Side-chain substitutions in a minibinder against THAP domain-containing protein 1

An arginine projecting from a strand marks the binding site on THAP domain-containing protein 1 from Acanthomorphata, where it meets two acidic side chains of a 90-residue helical minibinder. All structures and binding changes here come from a computational model, and none is measured.

Target sequence: MAQSKRKCYCSVPSCSNNKQKFPYLSFHKFPVDAEKRARWVRAIKREGPSFKILRGSTFVCSRHFAPDDVYTTASGRNRIRQGAVPSGFHWNDWGKGKG

Starting binder: SPSRALKEFFLDDTLRLVRSGPMGAEDAADEMEDFANGGKRYIARQQQRQARAARRSARELASELFSLLDRYDDEESKRRAKRALRRILQ

In silico complex, binder last:
Amino acid sequence: MAQSKRKCYCSVPSCSNNKQKFPYLSFHKFPVDAEKRARWVRAIKREGPSFKILRGSTFVCSRHFAPDDVYTTASGRNRIRQGAVPSGFHWNDWGKGKG
Amino acid sequence: SPSRALKEFFLDDTLRLVRSGPMGAEDAADEMEDFANGGKRYIARQQQRQARAARRSARELASELFSLLDRYDDEESKRRAKRALRRILQ
């Protein structure tokens, strides 16, 4: 109950999406694997010493992933397929030219 | 604690996702830990499935009852029974 009201905020620059405002979006933790995590940090343009990743509070919302990168478990939870990296942002027209 | 049926529901789904490839190791660990710690999402989904299946079964039984009620000669009692049966299925 309290978890469903938790404010999950997206870490992408200039993205103000959160779970309360957009309940249909899912919010995803950074990978534990350091190399994969670095790919996500690079992709969202957060490289640098000031960006801190806390597993309980640092997320990227599903808007930044291709539709095929998102799958749903039988419990209804959305997750990101292994190997996916955020790819759609306002600065690249949400990935339209990368496809 | 989780029922046998709930465990099978979870394991079947997780096996499918791990075998077919979209679920990576971290996500698999998270799903298994969440289930071991209570599995609230799976409990809610199983309850929805059970309720849906129960409604389907009731509709099948009621359909047979509707047909059998037409065998009675007492028209007023048939109408009363059919009306009540519809209320039961609401």

That arginine, Arg79, pairs with Asp27 and Glu31 on binder helix 2, whose Glu26 reaches target Val32 and Arg55. Binder Leu17 and Met23 cover target Tyr71 and Thr73, while helix 3 lies along target Ala74 to Arg77. Each step modifies the reference, meaning the best design so far, and is compared with it. All substitutions are in the binder.

Step 1 combines Arg45Gln, Tyr72Phe and Leu85Ile, and the variant probably binds about as strongly as the reference. On helix 3, glutamine keeps the arginine's contact with target Ser75 but loses Gly76 and a hydrogen bond to the Ala74 backbone. The other two positions make no lasting target contact in either form. The starting design remains the reference.

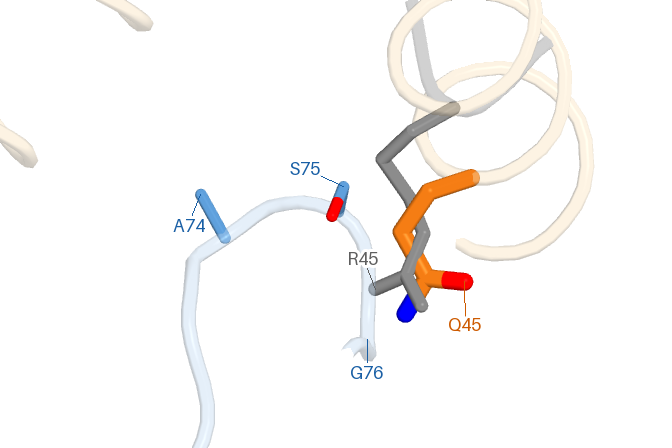
Arg45Gln beside target Ala74, Ser75 and Gly76, with the old side chain gray, the new one orange and target residues blue. The close-ups each come from a single predicted structure, whose polar contacts are dashed; only those that persist from model to model count as bonds in the text.

In step 2, there is reason to expect that Leu17Phe, Gly21Asn and Asp27Ser weaken binding. Serine cannot keep the salt bridge to target Arg79, phenylalanine adds bulk by Tyr71, and asparagine replaces a loop glycine whose backbone bonds to target Gln82. The variant cannot be placed reliably, so its contacts are unknown, and it is dropped.

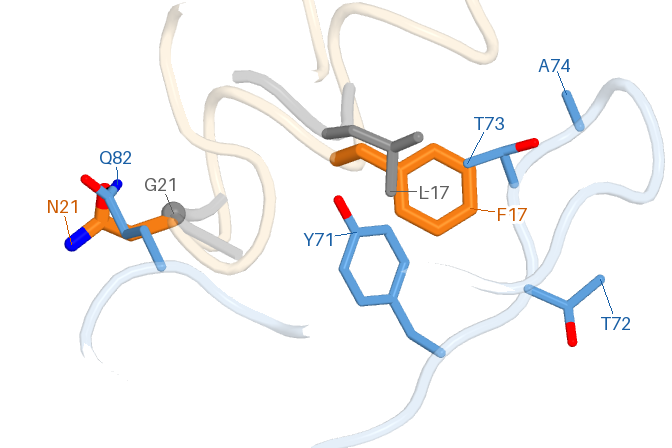
Leu17Phe and Gly21Asn with target Tyr71, Thr73 and Gln82.

Under Leu17Met, Pro22Arg and Asp27Ile in step 3, interaction with the target is predicted to be disfavoured. The acid facing target Arg79 is again removed, along with a rigid loop proline that rests against target Tyr71. Either loss could matter, but no dependable arrangement emerges to help separate them.

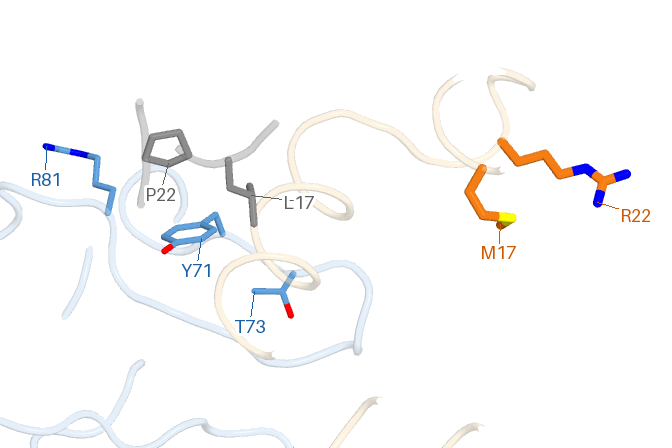
Pro22Arg and Leu17Met, overlaid on the reference pose, with target Tyr71, Thr73 and Arg81.

Step 4 introduces Met23Gln, Glu26Met and Glu31Asp, and this variant is probably a weaker binder than the reference. It makes a greasy contact with target Tyr71 and Thr73 polar, removes the charge paired with Arg55 and shortens an acid reaching Arg79. How it would dock is uncertain.

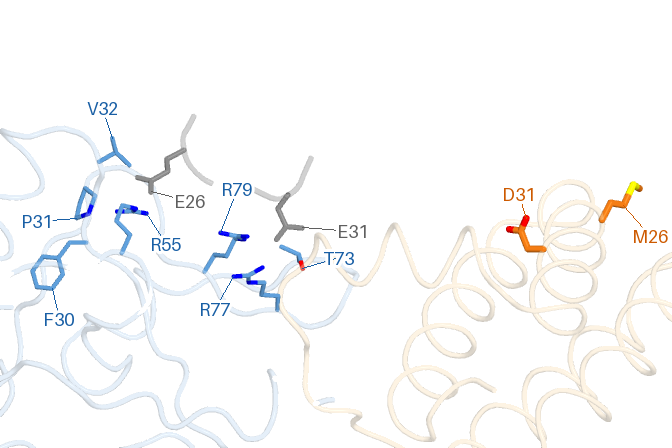
Glu31Asp and Glu26Met, overlaid on the reference pose, with target Val32, Arg55 and Arg79.

With Arg16Asn, Glu26Arg and Asp27Asn in place in step 5, the binder is expected to bind worse. Binder Arg16 has no stable target contact, whereas the two acids pair with target Arg55 and Arg79. Reversing one charge and neutralising the other plausibly suits this basic surface poorly, though the new geometry is unresolved.

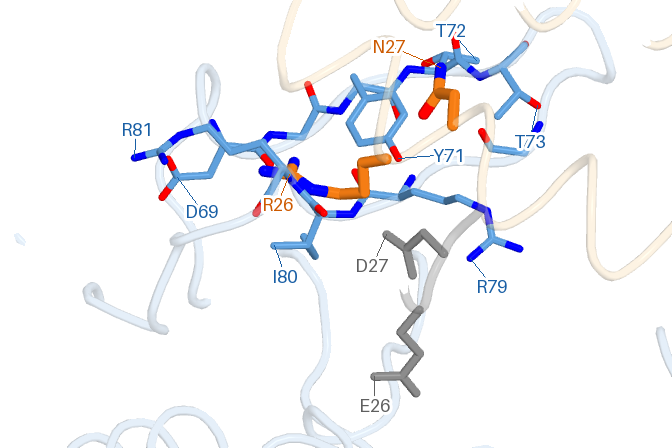
Glu26Arg and Asp27Asn, overlaid on the reference pose, with target Tyr71, Arg77 and Arg79.

Step 6 sets Leu17Lys, Glu26Asp and Asp27Glu against the reference, and computed binding is inferior. Both acids keep their charge but change their reach, and lysine brings a charge to the packing site on target Tyr71 and Thr73. Either effect may contribute, and the model settles on no clear complex.

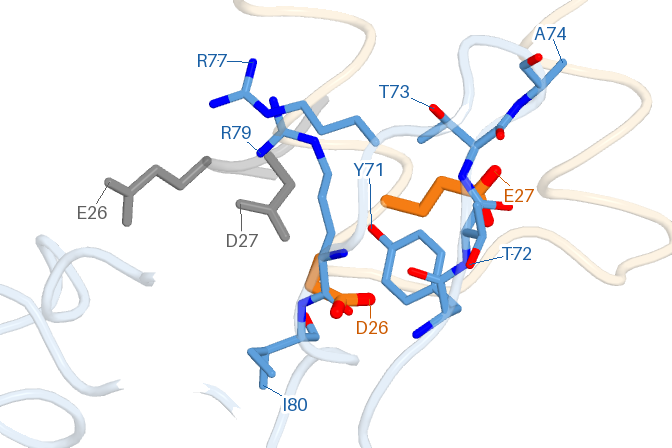
Glu26Asp and Asp27Glu, overlaid on the reference pose, with target Tyr71, Thr73 and Arg79.

The step 7 variant, with Gln50Gly, Ala51Arg and Tyr72Phe, is predicted to bind far more strongly and becomes the reference. None of these loop positions holds the target beforehand, and afterwards only binder Phe72 grazes target Gln82, so their contacts do not explain the gain. The effect may be indirect, since in this design binder Asp30 also pairs with target Arg79, and binder Glu31 hydrogen-bonds to target Thr73 and Ser75.

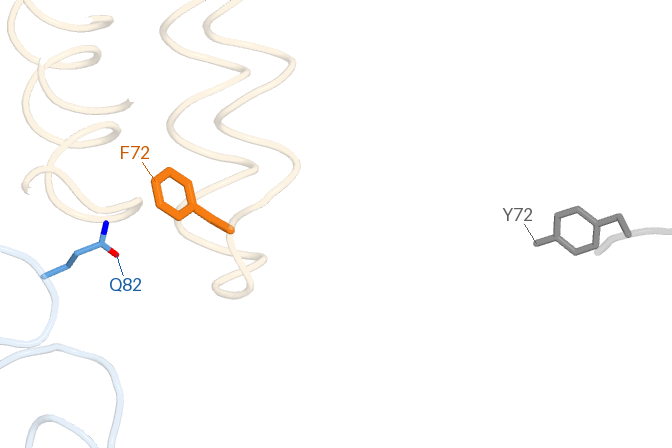
Tyr72Phe near target Gln82, with the old binder overlaid on the new pose.

In step 8, there is reason to expect that Pro22Gln, Gly24Leu and Glu26Leu make binding much weaker. In the reference, the proline lies against target Tyr71 and Arg81, the glycine brushes Gln82 and the glutamate pairs with Arg55. An altered loop shape and a lost charge are both candidate causes, with no trustworthy placement to check them.

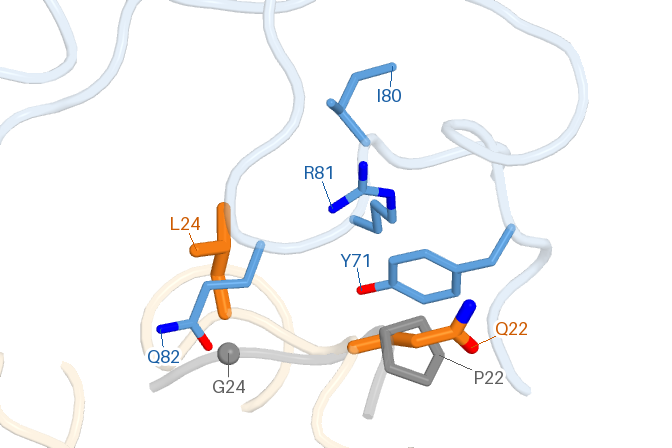
Pro22Gln and Gly24Leu with target Tyr71, Arg81 and Gln82.

Under Glu31Ser and Tyr42Ser in step 9, the modelled interaction is strongly disfavoured and its geometry is undefined. Serine is uncharged and probably too short to replace the glutamate's bonds to target Thr73, Ser75, Arg77 and Arg79. On helix 3, the ring covering target Ala74 and Ser75 also goes.

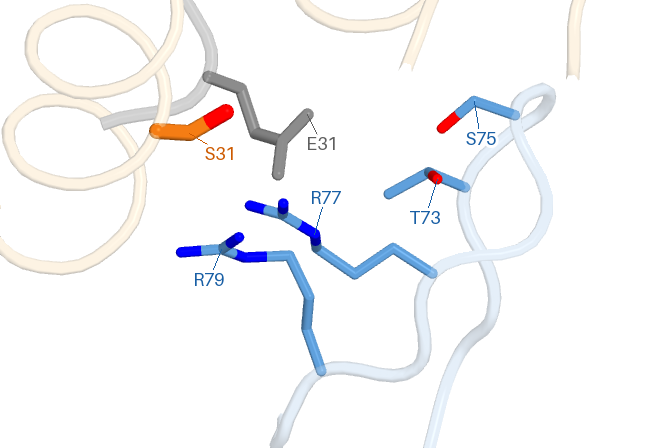
Glu31Ser with target Thr73, Ser75, Arg77 and Arg79.

Step 10 makes Thr14Ile, Asp30Glu and Arg55Glu, giving what is predicted to be about an equally good binder. The longer acid at position 30 keeps the salt bridge to target Arg79, and neither binder Ile14 nor Glu55 engages the target. Elsewhere, a hydrogen bond to the target Val32 backbone appears and some packing against Thr73 and Arg77 goes. The substitutions are not carried forward.

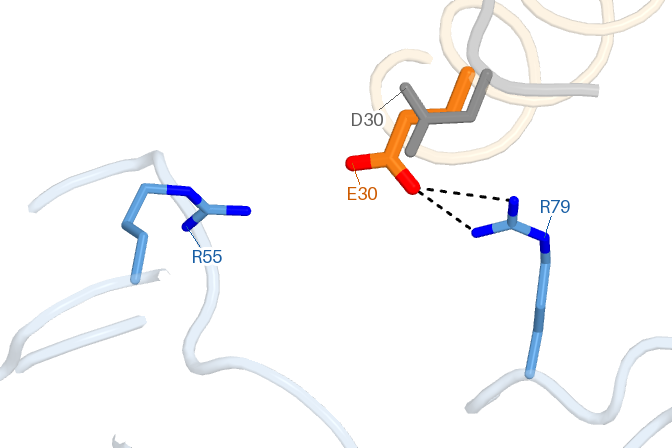
Asp30Glu with target Arg55 and Arg79.

With Pro22Ile, Gly24Ser and Glu31Tyr in step 11, the binder is expected to bind far worse. The loop beside target Gln82 again loses its proline and a glycine, and a neutral ring replaces the acid paired with target Arg77 and Arg79. Both changes may hurt, but the new contacts cannot be assigned.

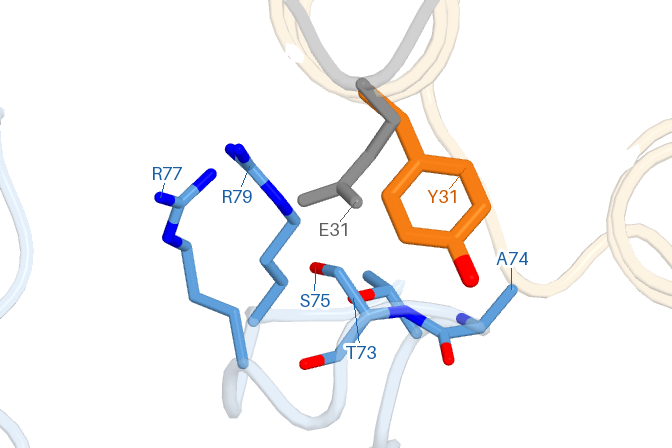
Glu31Tyr, overlaid on the reference pose, with target Thr73, Ser75, Arg77 and Arg79.

Step 12 sets Arg45Gln and Gln46Leu against the reference, and computed binding is superior, so both are carried forward. Binder Gln45 gives up the arginine's hydrogen bond to target Ala74 and lies against Ser75 and Gly76, while binder position 46 loses a faint contact. Helix 1 now engages target Ala74 more fully, through packing by Phe9 and a bond from Asp13 to its backbone, which may explain the gain. Arg45Gln also appears in the neutral step 1 and cannot take the credit alone.

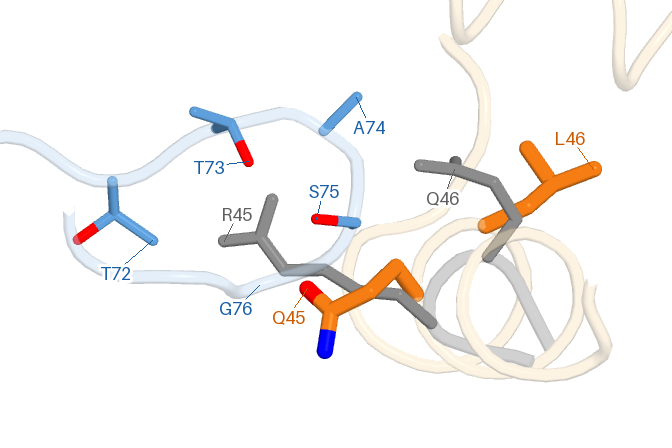
Arg45Gln and Gln46Leu with target Ala74, Ser75 and Gly76.

The step 13 variant, with Phe9Leu, Asp13Gly and Tyr42Phe, is predicted to bind far less strongly. All three original residues touch target Ala74. Glycine removes a hydrogen-bonding side chain and may loosen helix 1, while the other changes remove a ring and a hydroxyl. No credible complex shows which matters most.

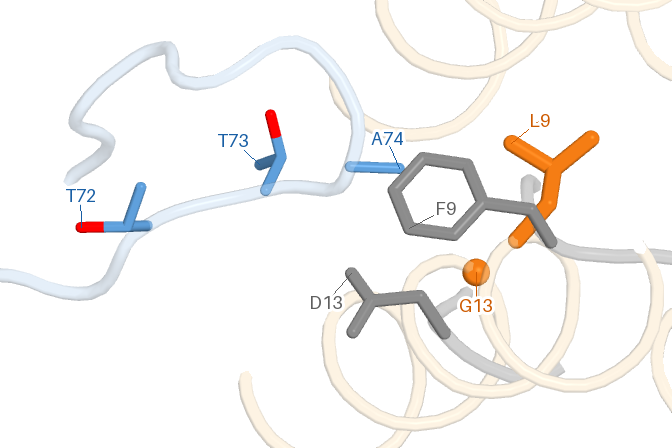
Asp13Gly and Phe9Leu, overlaid on the reference pose, with target Thr72, Thr73 and Ala74.

In step 14, there is reason to expect that Phe10Val and Arg49Glu make binding much weaker. Both original residues only skim the target near Ala74, and their replacements make no steady contact. Binder Asp30 also loses target Arg79, and binder Tyr42 loses target Ala74, so the substituted residues may help position helices 1 and 3.

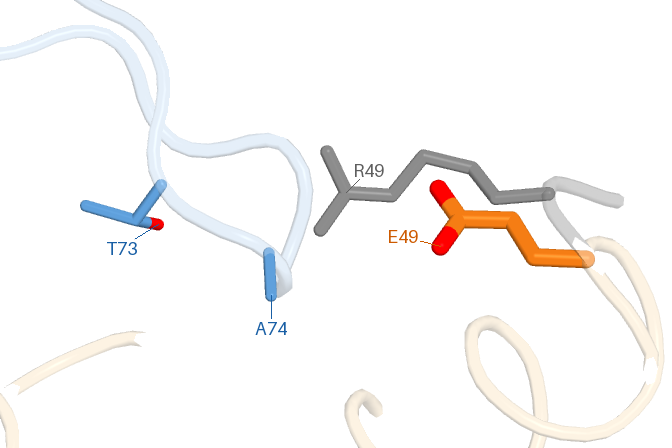
Arg49Glu with target Thr73 and Ala74.

Under Gly21Tyr and Asp30Lys in step 15, the modelled interaction is strongly disfavoured, with no reliable docking. Tyrosine may distort the loop backbone that bonds to target Gln82, and lysine puts a positive charge where an acid pairs with target Arg79.

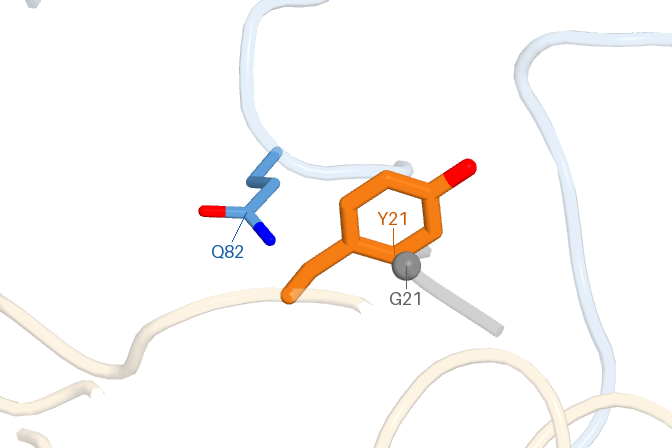
Gly21Tyr, overlaid on the reference pose, with target Gln82.

Step 16 introduces Leu17Trp and Phe72Leu, and the variant is predicted to be the weaker binder. Tryptophan keeps the leucine's contact with target Tyr71 but not Thr73, and binder Asp27 loses its hydrogen bond to that tyrosine. Binder position 72 still grazes target Gln82, so the bulky indole is the likelier cause, though it is not tested alone.

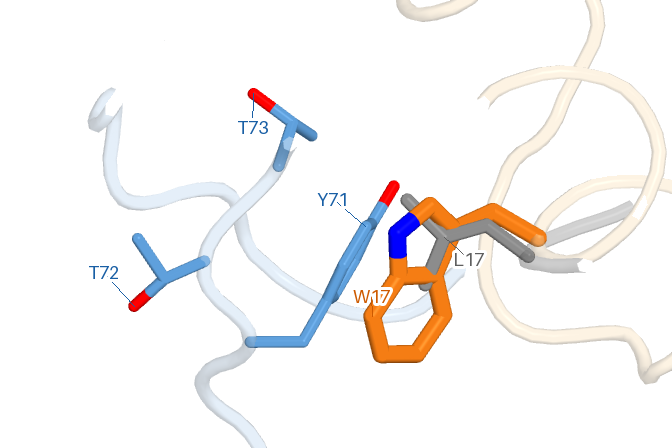
Leu17Trp with target Tyr71, Thr72 and Thr73.

With Pro22Glu, Asp30Glu and Glu31Asp in step 17, the binder is expected to bind worse. Binder Glu22 and Asp31 add salt bridges to target Arg81 and Arg77 respectively, and those to Arg79 persist. However, the shorter Asp31 no longer bonds to target Thr73 and Ser75, binder Asp27 loses its bond to target Tyr71, and helix 3 repacks. Extra charge pairs apparently do not make up for these changes.

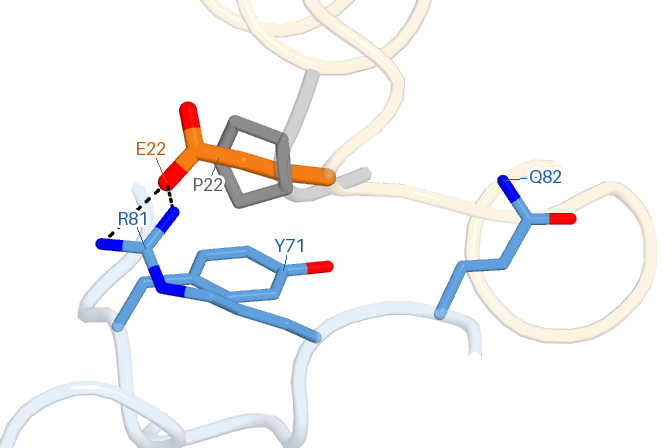
Pro22Glu with target Tyr71, Arg81 and Gln82.

Step 18 sets Glu31Tyr and Arg41Asp against the reference, and computed binding is far inferior. Tyrosine still lies against target Thr73 and Arg79 but makes none of the glutamate's polar bonds. Aspartate removes a like charge near target Arg77, yet forfeits a hydrogen bond to the Ser75 backbone. The binder shifts, and its Asp30 swaps target Arg79 for Arg55.

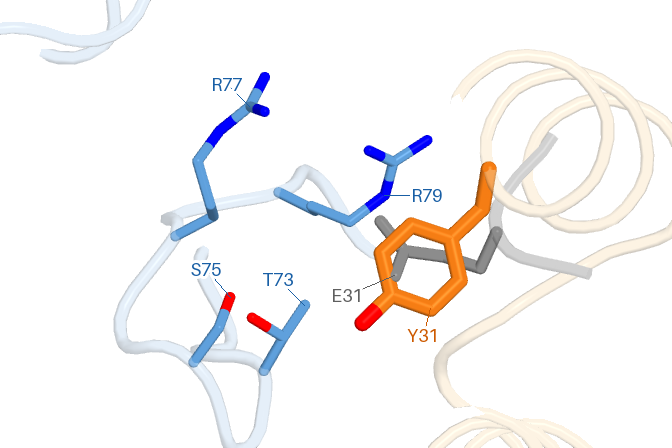
Glu31Tyr with target Thr73, Ser75, Arg77 and Arg79.

The best design is that of step 12, carrying Arg45Gln, Gln46Leu, Gln50Gly, Ala51Arg and Tyr72Phe. Its interface is modelled with confidence, and its predicted binding is far better than that of the start.

Final binder: SPSRALKEFFLDDTLRLVRSGPMGAEDAADEMEDFANGGKRYIAQLQQRGRRAARRSARELASELFSLLDRFDDEESKRRAKRALRRILQ

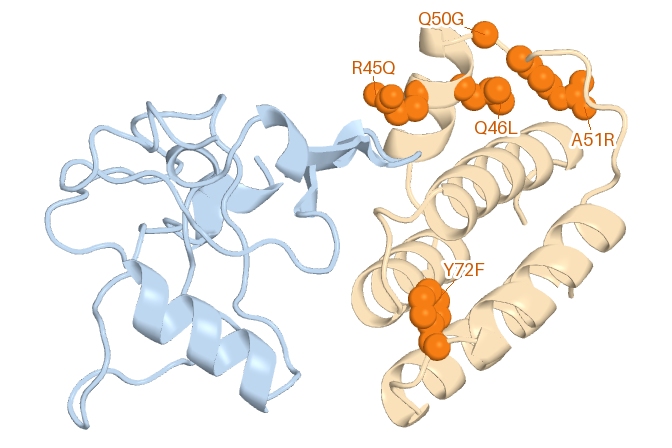
The final complex, with the target pale blue, the binder pale orange and side chains that differ from the start as orange spheres.

The predictions favour an acidic face on binder helix 2, with Glu26 meeting target Arg55, and Asp27, Asp30 and Glu31 surrounding target Arg79. Position 31 appears to need glutamate, which supplies both the charge and the reach to bond with target Thr73 and Ser75, whereas position 30 seems to accept either acid. Target Tyr71 and Thr73 suit medium-sized hydrophobic side chains at binder positions 17 and 23, next to a Gly21 and Pro22 loop whose backbone bonds to target Gln82. Binder Phe9, Asp13, Arg41, Tyr42 and Gln45 enclose the target turn from Ala74 to Gly76 with aromatic packing and hydrogen bonds.

Because every step changes several residues, these preferences are inferences. The predicted gains come from the edge of the interface and nearby loops, although peripheral changes such as Phe10Val with Arg49Glu can also cost heavily. The predictions weigh against neutralising or reversing the helix 2 acids, placing a large ring or a charge at position 17, replacing the loop's glycines and proline, and trimming the side chains around target Ala74.